# Reading the interface between a minibinder and a radical SAM protein

The target is a radical SAM protein from Eubacteriales, or possibly one domain of it. Its binding site spans strands, loops and short stretches of helix, mixing hydrophobic side chains with polar and charged ones.

Target sequence: MKKSEEKRRPPDTMTICYGIADKLYLNLTNRCNNNCTFCLRRGKRGIAGYDLRLKEDPTAEAVNRSLDRLNLQKYAELVYCGFGEPTLALDVLLKSARHVRESSRIPIRLNTNGLANLAYQTDITPKLHGLVDTVSISLNAKNAREYNRLCRPAYGEAAFGGLLDFARRCAGQVPKVVFTVVDILPGADIEACRKIAREAGAELRVRRYQK

The binder has 94 residues and meets the target with two helices.

Starting sequence: SKQGRLRALRAELAGLNGQLMDVSHYLNEVMQLKETTEGALERAIKSGDKAKTKEYQDLLIRFNGEIEKAQKRLAILREQISTVLAQIAAVEAE

This is the structural model for those sequences.
């Protein structure tokens, strides 16, 4: 029986794909990298009016069905960025990116904390080749000492070096690697971050807050 | 004991650093959304698309509010971290 004339849709209990301005975002997991999902997001529903909480990580099939309902040509970029760390859903990330590539050349960007190789205990960056156009890595600190003080328990002193190594390996696999820094973050030092980016073969993008 | 107090303080510090990292990641993501929206707003204004101009201006108000909240929380966390670091230093000096 067809219900297309009524235009009624089944209830959507999870937001997988969401648009902000001219970009399309994919929300693959709420899992965070480090010990605890105790974060600013706890108690929040989402961002920009979207409820980004997930009952469970979506399957690649669910993500691909959500993508198939969209006209990707209306968006300037597809971004793996949601309410968690996208690389923790690596299989779904890769399968959905391959699915997109079957019918579209939309630029694909991965926003990540850069810790995937530590999380998986192997170099996953070759898997991004031909699928991801830009890897954008957020910085939390200006040097290894401050990073280790802030980000420690899962990876210890290996974490800062690990994200730098991840960036260097991405530079050999994807067209563009970017470190991002926000000038109001604690420990931000633009010149130190510029040196970090240069040494990793990555660009530095500085986001300046203006009141 | 001195060692027991240091372990407790270091555990508290680890928790505060975790919260600081989470807020910092969130702030970075919201700032990226703000930058994206500012670019789209500029294009909407140039094209004369008044509906999109309004939509993007409303989004920027939302993002600026989220940024302000995150800034306030960062300030509180930084003060708490500074206090715990001073307490650790004082115990170590005994």
């Amino acid at each position: 029986m067809k219900k297309s004339e009524e235009k009624r849709r089944p209830p959507d209990t999870m937001t997988i794909c969401y648009g902000i301005a001219d970009k399309l975002y994919l929300n693959l997991t709420n899992r965070c990298n480090n010990n605890c999902t105790f974060c600013l997001r706890r108690g929040k529903r989402g961002i920009a009016g979207y409820d980004l909480r997930l009952k469970e990580d979506p399957t690649a099939e669910a993500v691909n069905r959500s993508l198939d309902r969209l006209n990707l040509q209306k968006y300037a970029e597809l971004v793996y960025c949601g309410f968690g760390e996208p690389t923790l859903a690596l299989d779904v990330l890769l399968k959905s990116a391959r699915h997109v590539r079957e019918s579209s050349r939309i630029p694909i960007r991965l926003n990540t904390n850069g810790l995937a190789n530590l999380a998986y205990q192997t170099d996953i960056t070759p898997k991004l080749h031909g699928l991801v156009d830009t890897v954008s890595i957020s910085l939390n600190a200006k040097n290894a000492r401050e990073y280790n003080r802030l980000c420690r328990p899962a990876y210890g002193e290996a974490a800062f070096g690990g994200l730098l190594d991840f960036a260097r390996r991405c530079a050999g696999q994807v067209p563009k690697v970017v470190f991002t820094v926000v000038d109001i973050l604690p420990g931000a030092d633009i010149e130190a971050c510029r040196k970090i980016a240069r040494e990793a073969g990555a660009e530095l993008r500085v986001r300046r807050y203006q009141k | 004991s001195k060692q027991g107090r240091l372990r407790a303080l270091r555990a508290e510090l680890a928790g505060l650093n975790g919260q600081l990292m989470d807020v910092s990641h969130y702030l970075n993501e919201v700032m990226q959304l703000k930058e994206t929206t500012e670019g789209a707003l500029e294009r909407a204004i140039k094209s004369g698309d008044k509906a999109k101009t309004k939509e993007y201006q409303d989004l920027l108000i939302r993002f600026n509010g989220e940024i302000e909240k995150a800034q306030k929380r960062l300030a509180i966390l930084r003060e708490q971290i500074s206090t715990v670091l001073a307490q650790i230093a004082a115990v170590e000096a005994e």

Every structure and binding outcome here is a computed prediction, not a laboratory measurement. Each design is made from, and compared with, the current lead, which at first is the starting sequence.

## 1. R73W

Would you keep the R73W variant or drop it? Either way, predicted binding hardly shifts. On the binder's second helix, arginine only grazes target L40, while tryptophan rests against target C39. The new contact brings no evident benefit, and R73 stays.

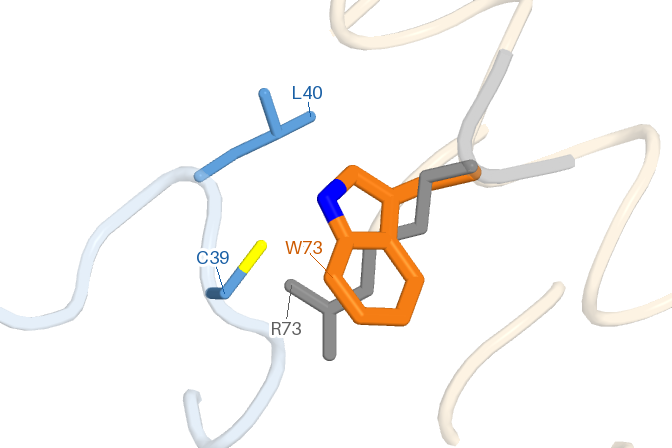
R73W, with the old side chain in gray, the new one in orange, and target C39 and L40 in blue. Each close-up shows one of several predicted models, with close polar atoms joined by dashes; some don't hold up in repeat predictions, and the text doesn't count them.

## 2. H25N

How would H25N change the binder's engagement with the target? Modelled engagement stays about the same. This first-helix histidine brushes target S138, and asparagine brushes target C36 and N140. One marginal fit replaces another, and the current lead keeps H25.

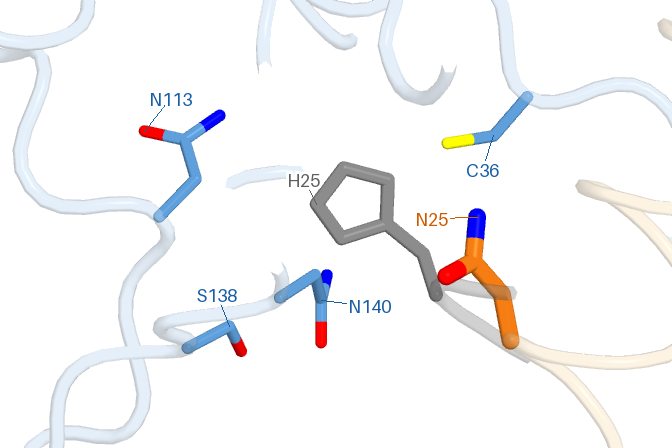
H25N with target C36, N113, S138 and N140.

## 3. T37F

Is T37F a gain-of-affinity substitution? No, it reduces predicted affinity. T37, on the binder's first helix, lies at the edge of target I20 and A21, and with phenylalanine the binder cannot be placed reliably. There may be too little room for a ring, and threonine stays.

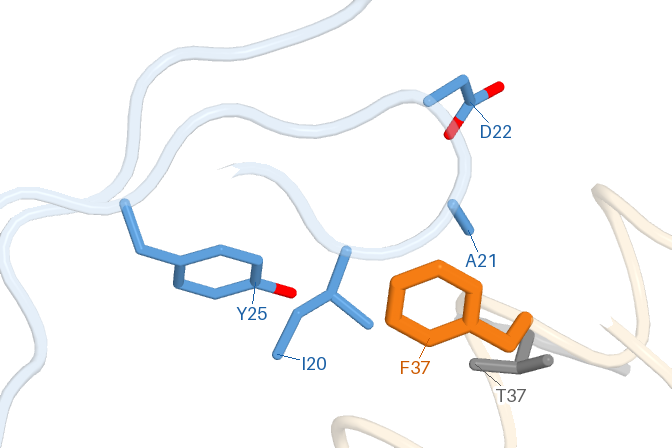
T37F laid onto the earlier design's pose, with target I20, A21, D22 and Y25.

## 4. R62I

Gain, loss or no change from R62I? Essentially no change is predicted. The second-helix arginine skims target A48 and G49, whereas isoleucine finds no lasting partner. Binder L20 also loses contact with target P186. These contacts seem to contribute little, and the current lead stands.

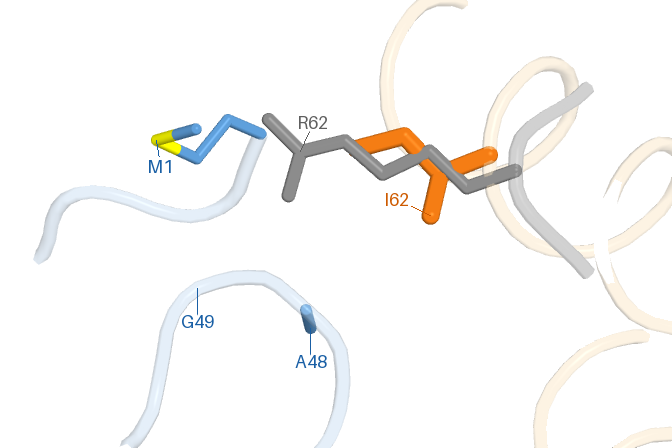
R62I with target M1, A48 and G49.

## 5. F63T

Would you keep F63T or drop it? Drop it; predicted binding suffers. From the binder's second helix, F63 lies against target I20 and A48, while the threonine variant has no dependable bound arrangement. A small polar side chain probably cannot cover this hydrophobic patch as the ring does.

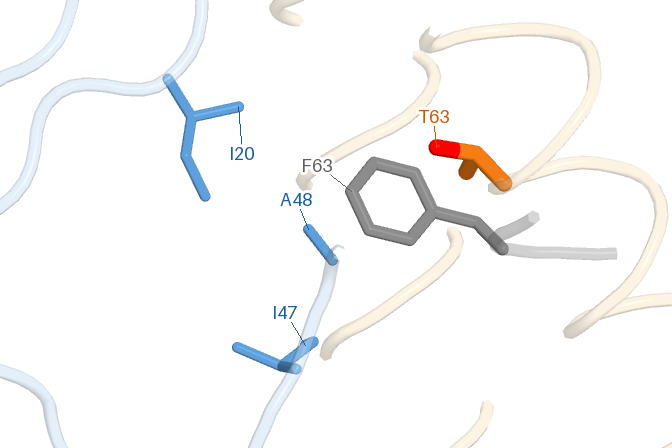
F63T with target I20, I47 and A48.

## 6. Q32W

What would Q32W do to engagement? It weakens it, according to the prediction. Q32, on the binder's first helix, hydrogen-bonds to target N111 and leans on target R207. Tryptophan leaves the binder's placement uncertain, plausibly because it is too bulky for these polar surroundings. It is not carried forward.

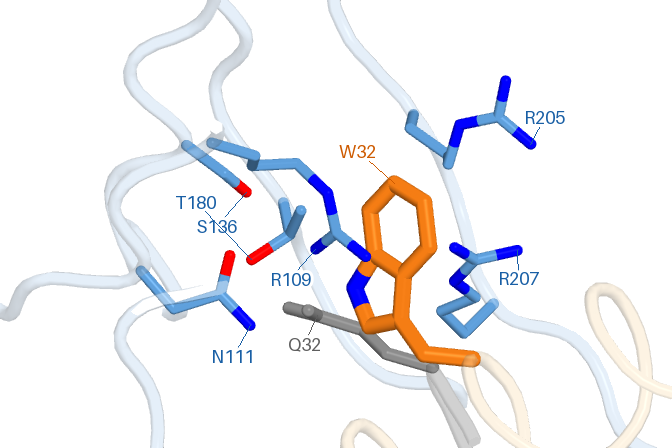
Q32W with target R109, N111, R205 and R207.

## 7. L74I

Does L74I raise affinity? No, computed affinity is about the same. The second-helix leucine just reaches target L185, while isoleucine settles against target Y209. Elsewhere, binder N28 gains a hydrogen bond to target R207, and binder L20 loses target P186. These changes may offset one another, and L74 stays.

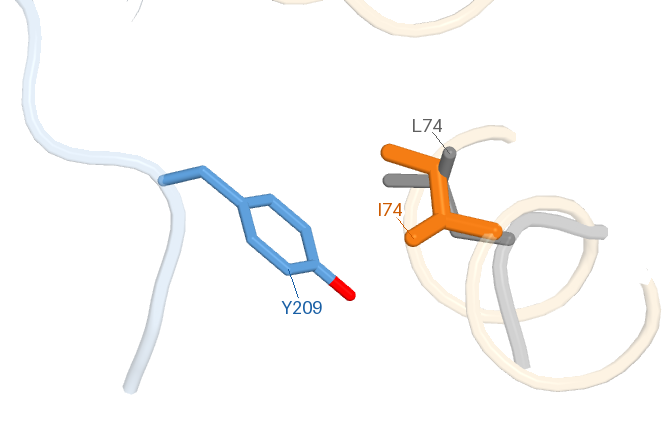
L74I with target Y209, the old binder laid onto the new pose.

## 8. L13K

Gain, loss or no change from L13K? No real change in modelled binding. Neither leucine nor lysine at this first-helix position makes sustained contact with the target, which likely explains why the added charge is tolerated. The current lead is unchanged.

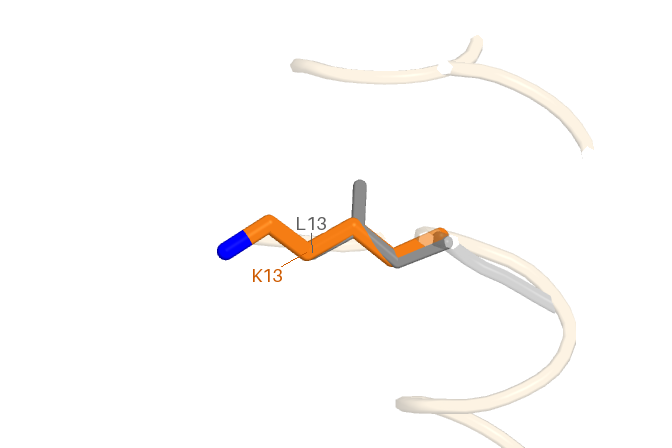
L13K, the old binder laid onto the new pose, with no target residue close enough to draw.

## 9. H25S

Should we keep H25S or drop it? It makes little difference to expected binding. Serine gives up histidine's faint contact with target S138, and binder L20 again parts from target P186. In this pose, binder position 25 appears to do little, and histidine remains.

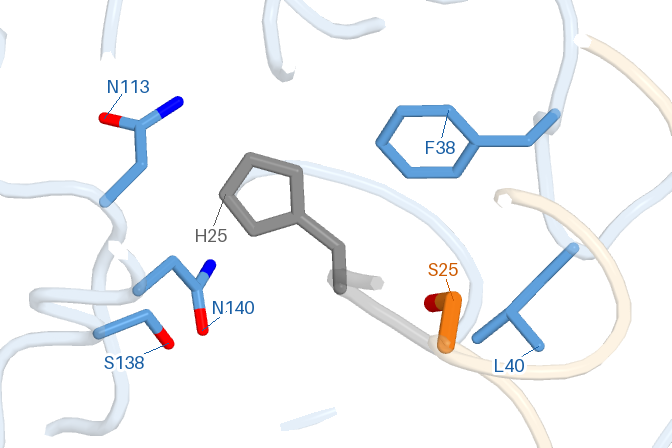
H25S with target F38, L40, N113, S138 and N140.

## 10. L20G

How would L20G alter engagement? It greatly strengthens predicted engagement, and this design becomes the current lead. The first-helix leucine presses against target L150 and P186. Glycine only grazes target L150 and C151, and the binder shifts its pose.

Binder L59 now meets target A48, binder L74 meets target L150, and binder E68 hydrogen-bonds to target Y209. The salt bridge from binder R43 to target D22 goes, as do contacts from binder Y56 to target A21 and from binder Q71 to target Y209. Glycine usually costs a helix some stability, but removing the side chain may let this one seat better.

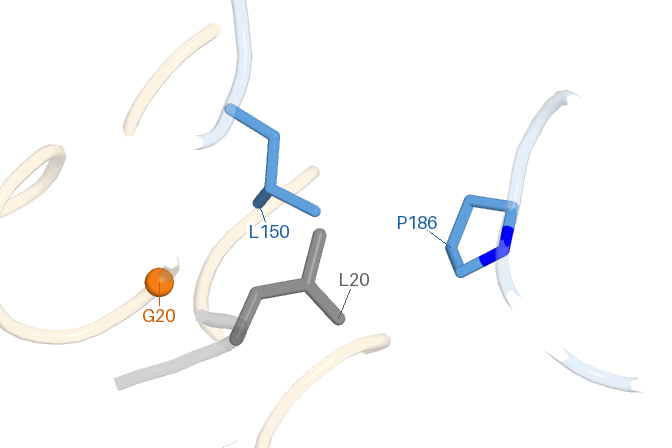
L20G with target L150 and P186.

## 11. M31E

Is M31E a gain-of-affinity substitution? No, predicted affinity falls sharply. M31, on the binder's first helix, nestles among target V182, R207, R208 and Y209, and glutamate yields no trustworthy complex. The nearby arginines might seem to invite an acid, but this spot apparently needs methionine's flexible, nonpolar chain. M31 stays.

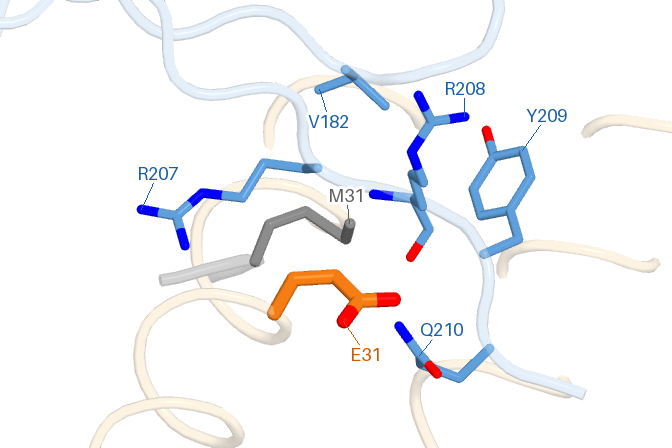
M31E with target V182, R207, R208 and Y209.

## 12. T36I

Gain, loss or no change from T36I? A large predicted loss, so threonine stays. T36, on the binder's first helix, touches target K23 and hydrogen-bonds to target Y25. With isoleucine, no reliable binding mode emerges. Both side chains are beta-branched, which points to the missing hydroxyl or the added bulk as the likely cause.

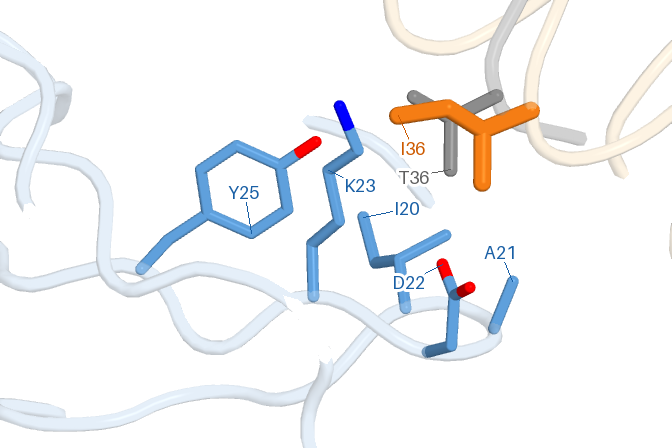
T36I with target I20, K23 and Y25.

## 13. Q32D

Would you keep the Q32D variant or drop it? Keep it; predicted binding improves greatly, making it the current lead. Before the substitution, glutamine hydrogen-bonds to target R109 and N111 and rests on target R207. Aspartate retains the N111 bond and R207 contact, forms salt bridges with both arginines, and both touches and hydrogen-bonds to target Y25.

Elsewhere, binder N17, M21 and Y26 gain contacts with target C151, N34 and K44, respectively, while binder L27, L59 and E68 lose theirs with target I184, A48 and Y209. Taken with Q32W, the result suggests that this positively charged pocket suits a compact acid and resists bulk.

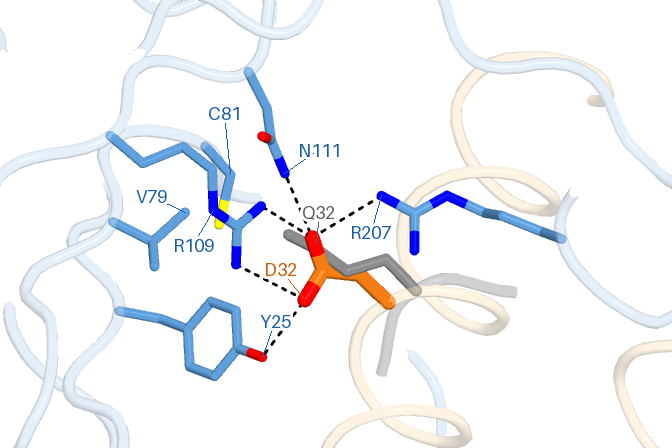
Q32D with target Y25, R109, N111 and R207.

## 14. Q71V

How would Q71V affect engagement? It leaves computed engagement much as it is. On the second helix, valine touches target I184 and Y209 just as glutamine does. Binder N28 loses hydrogen bonds to target S138 and N140, and binder E66 loses its salt bridge to target K44, at no apparent cost. The current lead keeps Q71.

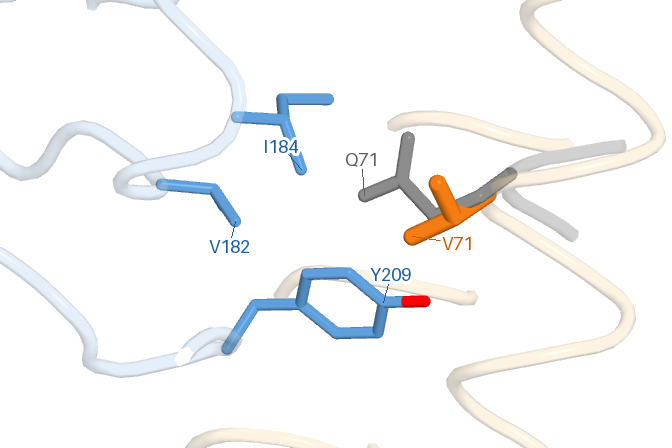
Q71V with target V182, I184 and Y209.

## 15. S24N and H25T

Do S24N and H25T together improve affinity? No, modelled affinity drops steeply, and neither is kept. On the first helix, serine lightly touches target N140, L150 and C151, while asparagine sits against N140 and hydrogen-bonds to it. Next door, binder H25 by now hydrogen-bonds to the backbone of target G82 and lies along target F83 and G84; threonine scarcely reaches G84.

Losing that hold on the loop is a plausible cause, and the earlier, harmless replacements of H25 come from a pose that lacks it. Still, the two substitutions arrive together, so neither can be assigned the loss.

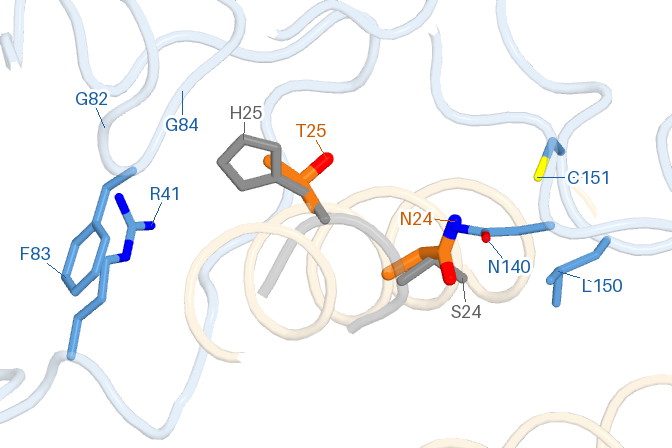
S24N and H25T with target G82, F83, G84, N140, L150 and C151.

## 16. Q71R

Gain, loss or no change from Q71R? No appreciable change is expected. Arginine keeps glutamine's contact with target I184 but not with target Y209. Among other shifts, binder L27 gains target I184 and L185, while binder E66 loses its salt bridge to target K44. Binder position 71 looks permissive, and glutamine stays.

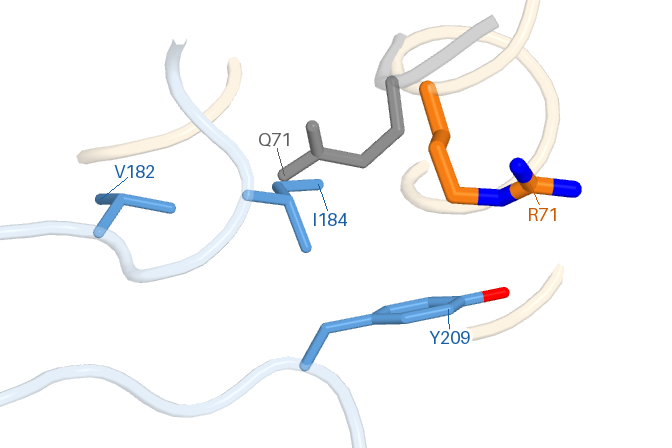
Q71R with target V182, I184 and Y209.

## 17. E29M and R62E

Would you keep E29M with R62E, or drop the pair? Keep it; predicted binding improves, and this becomes the current lead. On the first helix, glutamate contacts target I47 and C81 and hydrogen-bonds to target N111. Methionine gives up that bond, keeps the other contacts and extends to target G82 and F83. On the second helix, arginine skims target A48 and G49, whereas glutamate hydrogen-bonds to the A48 backbone.

Binder M21 and L59 also gain target N33 and A48, respectively, while binder Y26 loses target K44. Broader nonpolar contact and the backbone bond could each help, but neither substitution is tested alone.

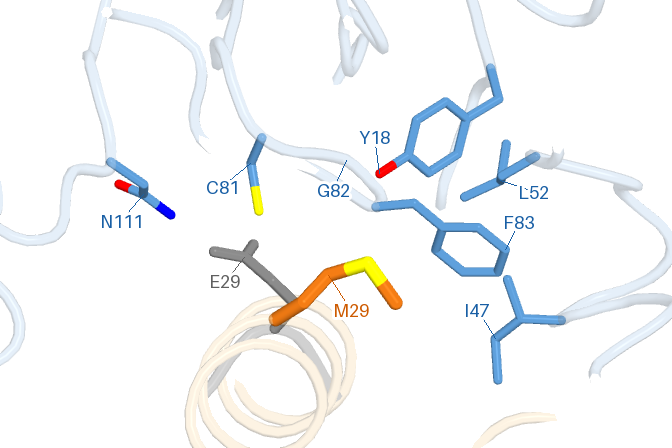
E29M with target I47, C81, G82, F83 and N111.

## What this target wants from a binder

The best design overall is design 17, which carries L20G, E29M, Q32D and R62E. It is predicted to bind far better than the start, with a confidently modelled interface.

Final sequence: SKQGRLRALRAELAGLNGQGMDVSHYLNMVMDLKETTEGALERAIKSGDKAKTKEYQDLLIEFNGEIEKAQKRLAILREQISTVLAQIAAVEAE

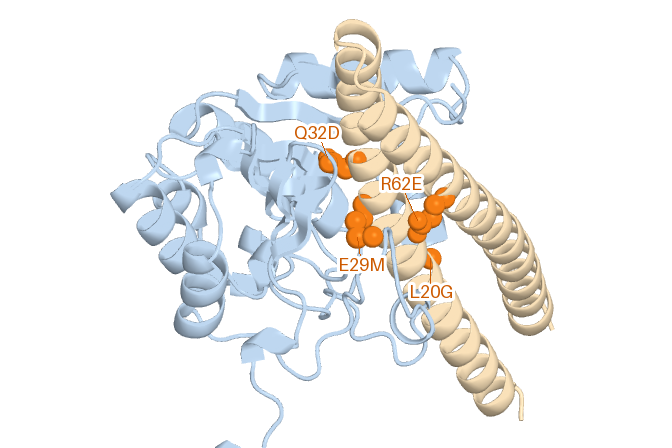
The whole final complex, with the target in pale blue, the binder in pale orange and side chains that differ from the start as orange spheres.

The predictions favor an interface built around the binder's first helix. They prefer glycine to leucine at position 20, near target L150, and a short acid at 32, between target R109 and R207. They also favor a flexible nonpolar chain at 31, against target V182, and a small hydroxyl-bearing one at 36, beside target Y25. On the second helix, they favor an aromatic ring at 63, over target I47 and A48.

Support for binder S24, H25, M29 and E62 comes from paired substitutions, so their individual value is less certain. Binder positions 13, 71, 73 and 74 tolerate the substitutions tried, without predicted benefit.

The predictions argue against large rings at binder positions 32 and 37, an acid at 31, isoleucine at 36 and a small polar residue at 63. Charge appears to need exact placement: an acid greatly improves predicted binding at 32 and greatly weakens it just one residue earlier.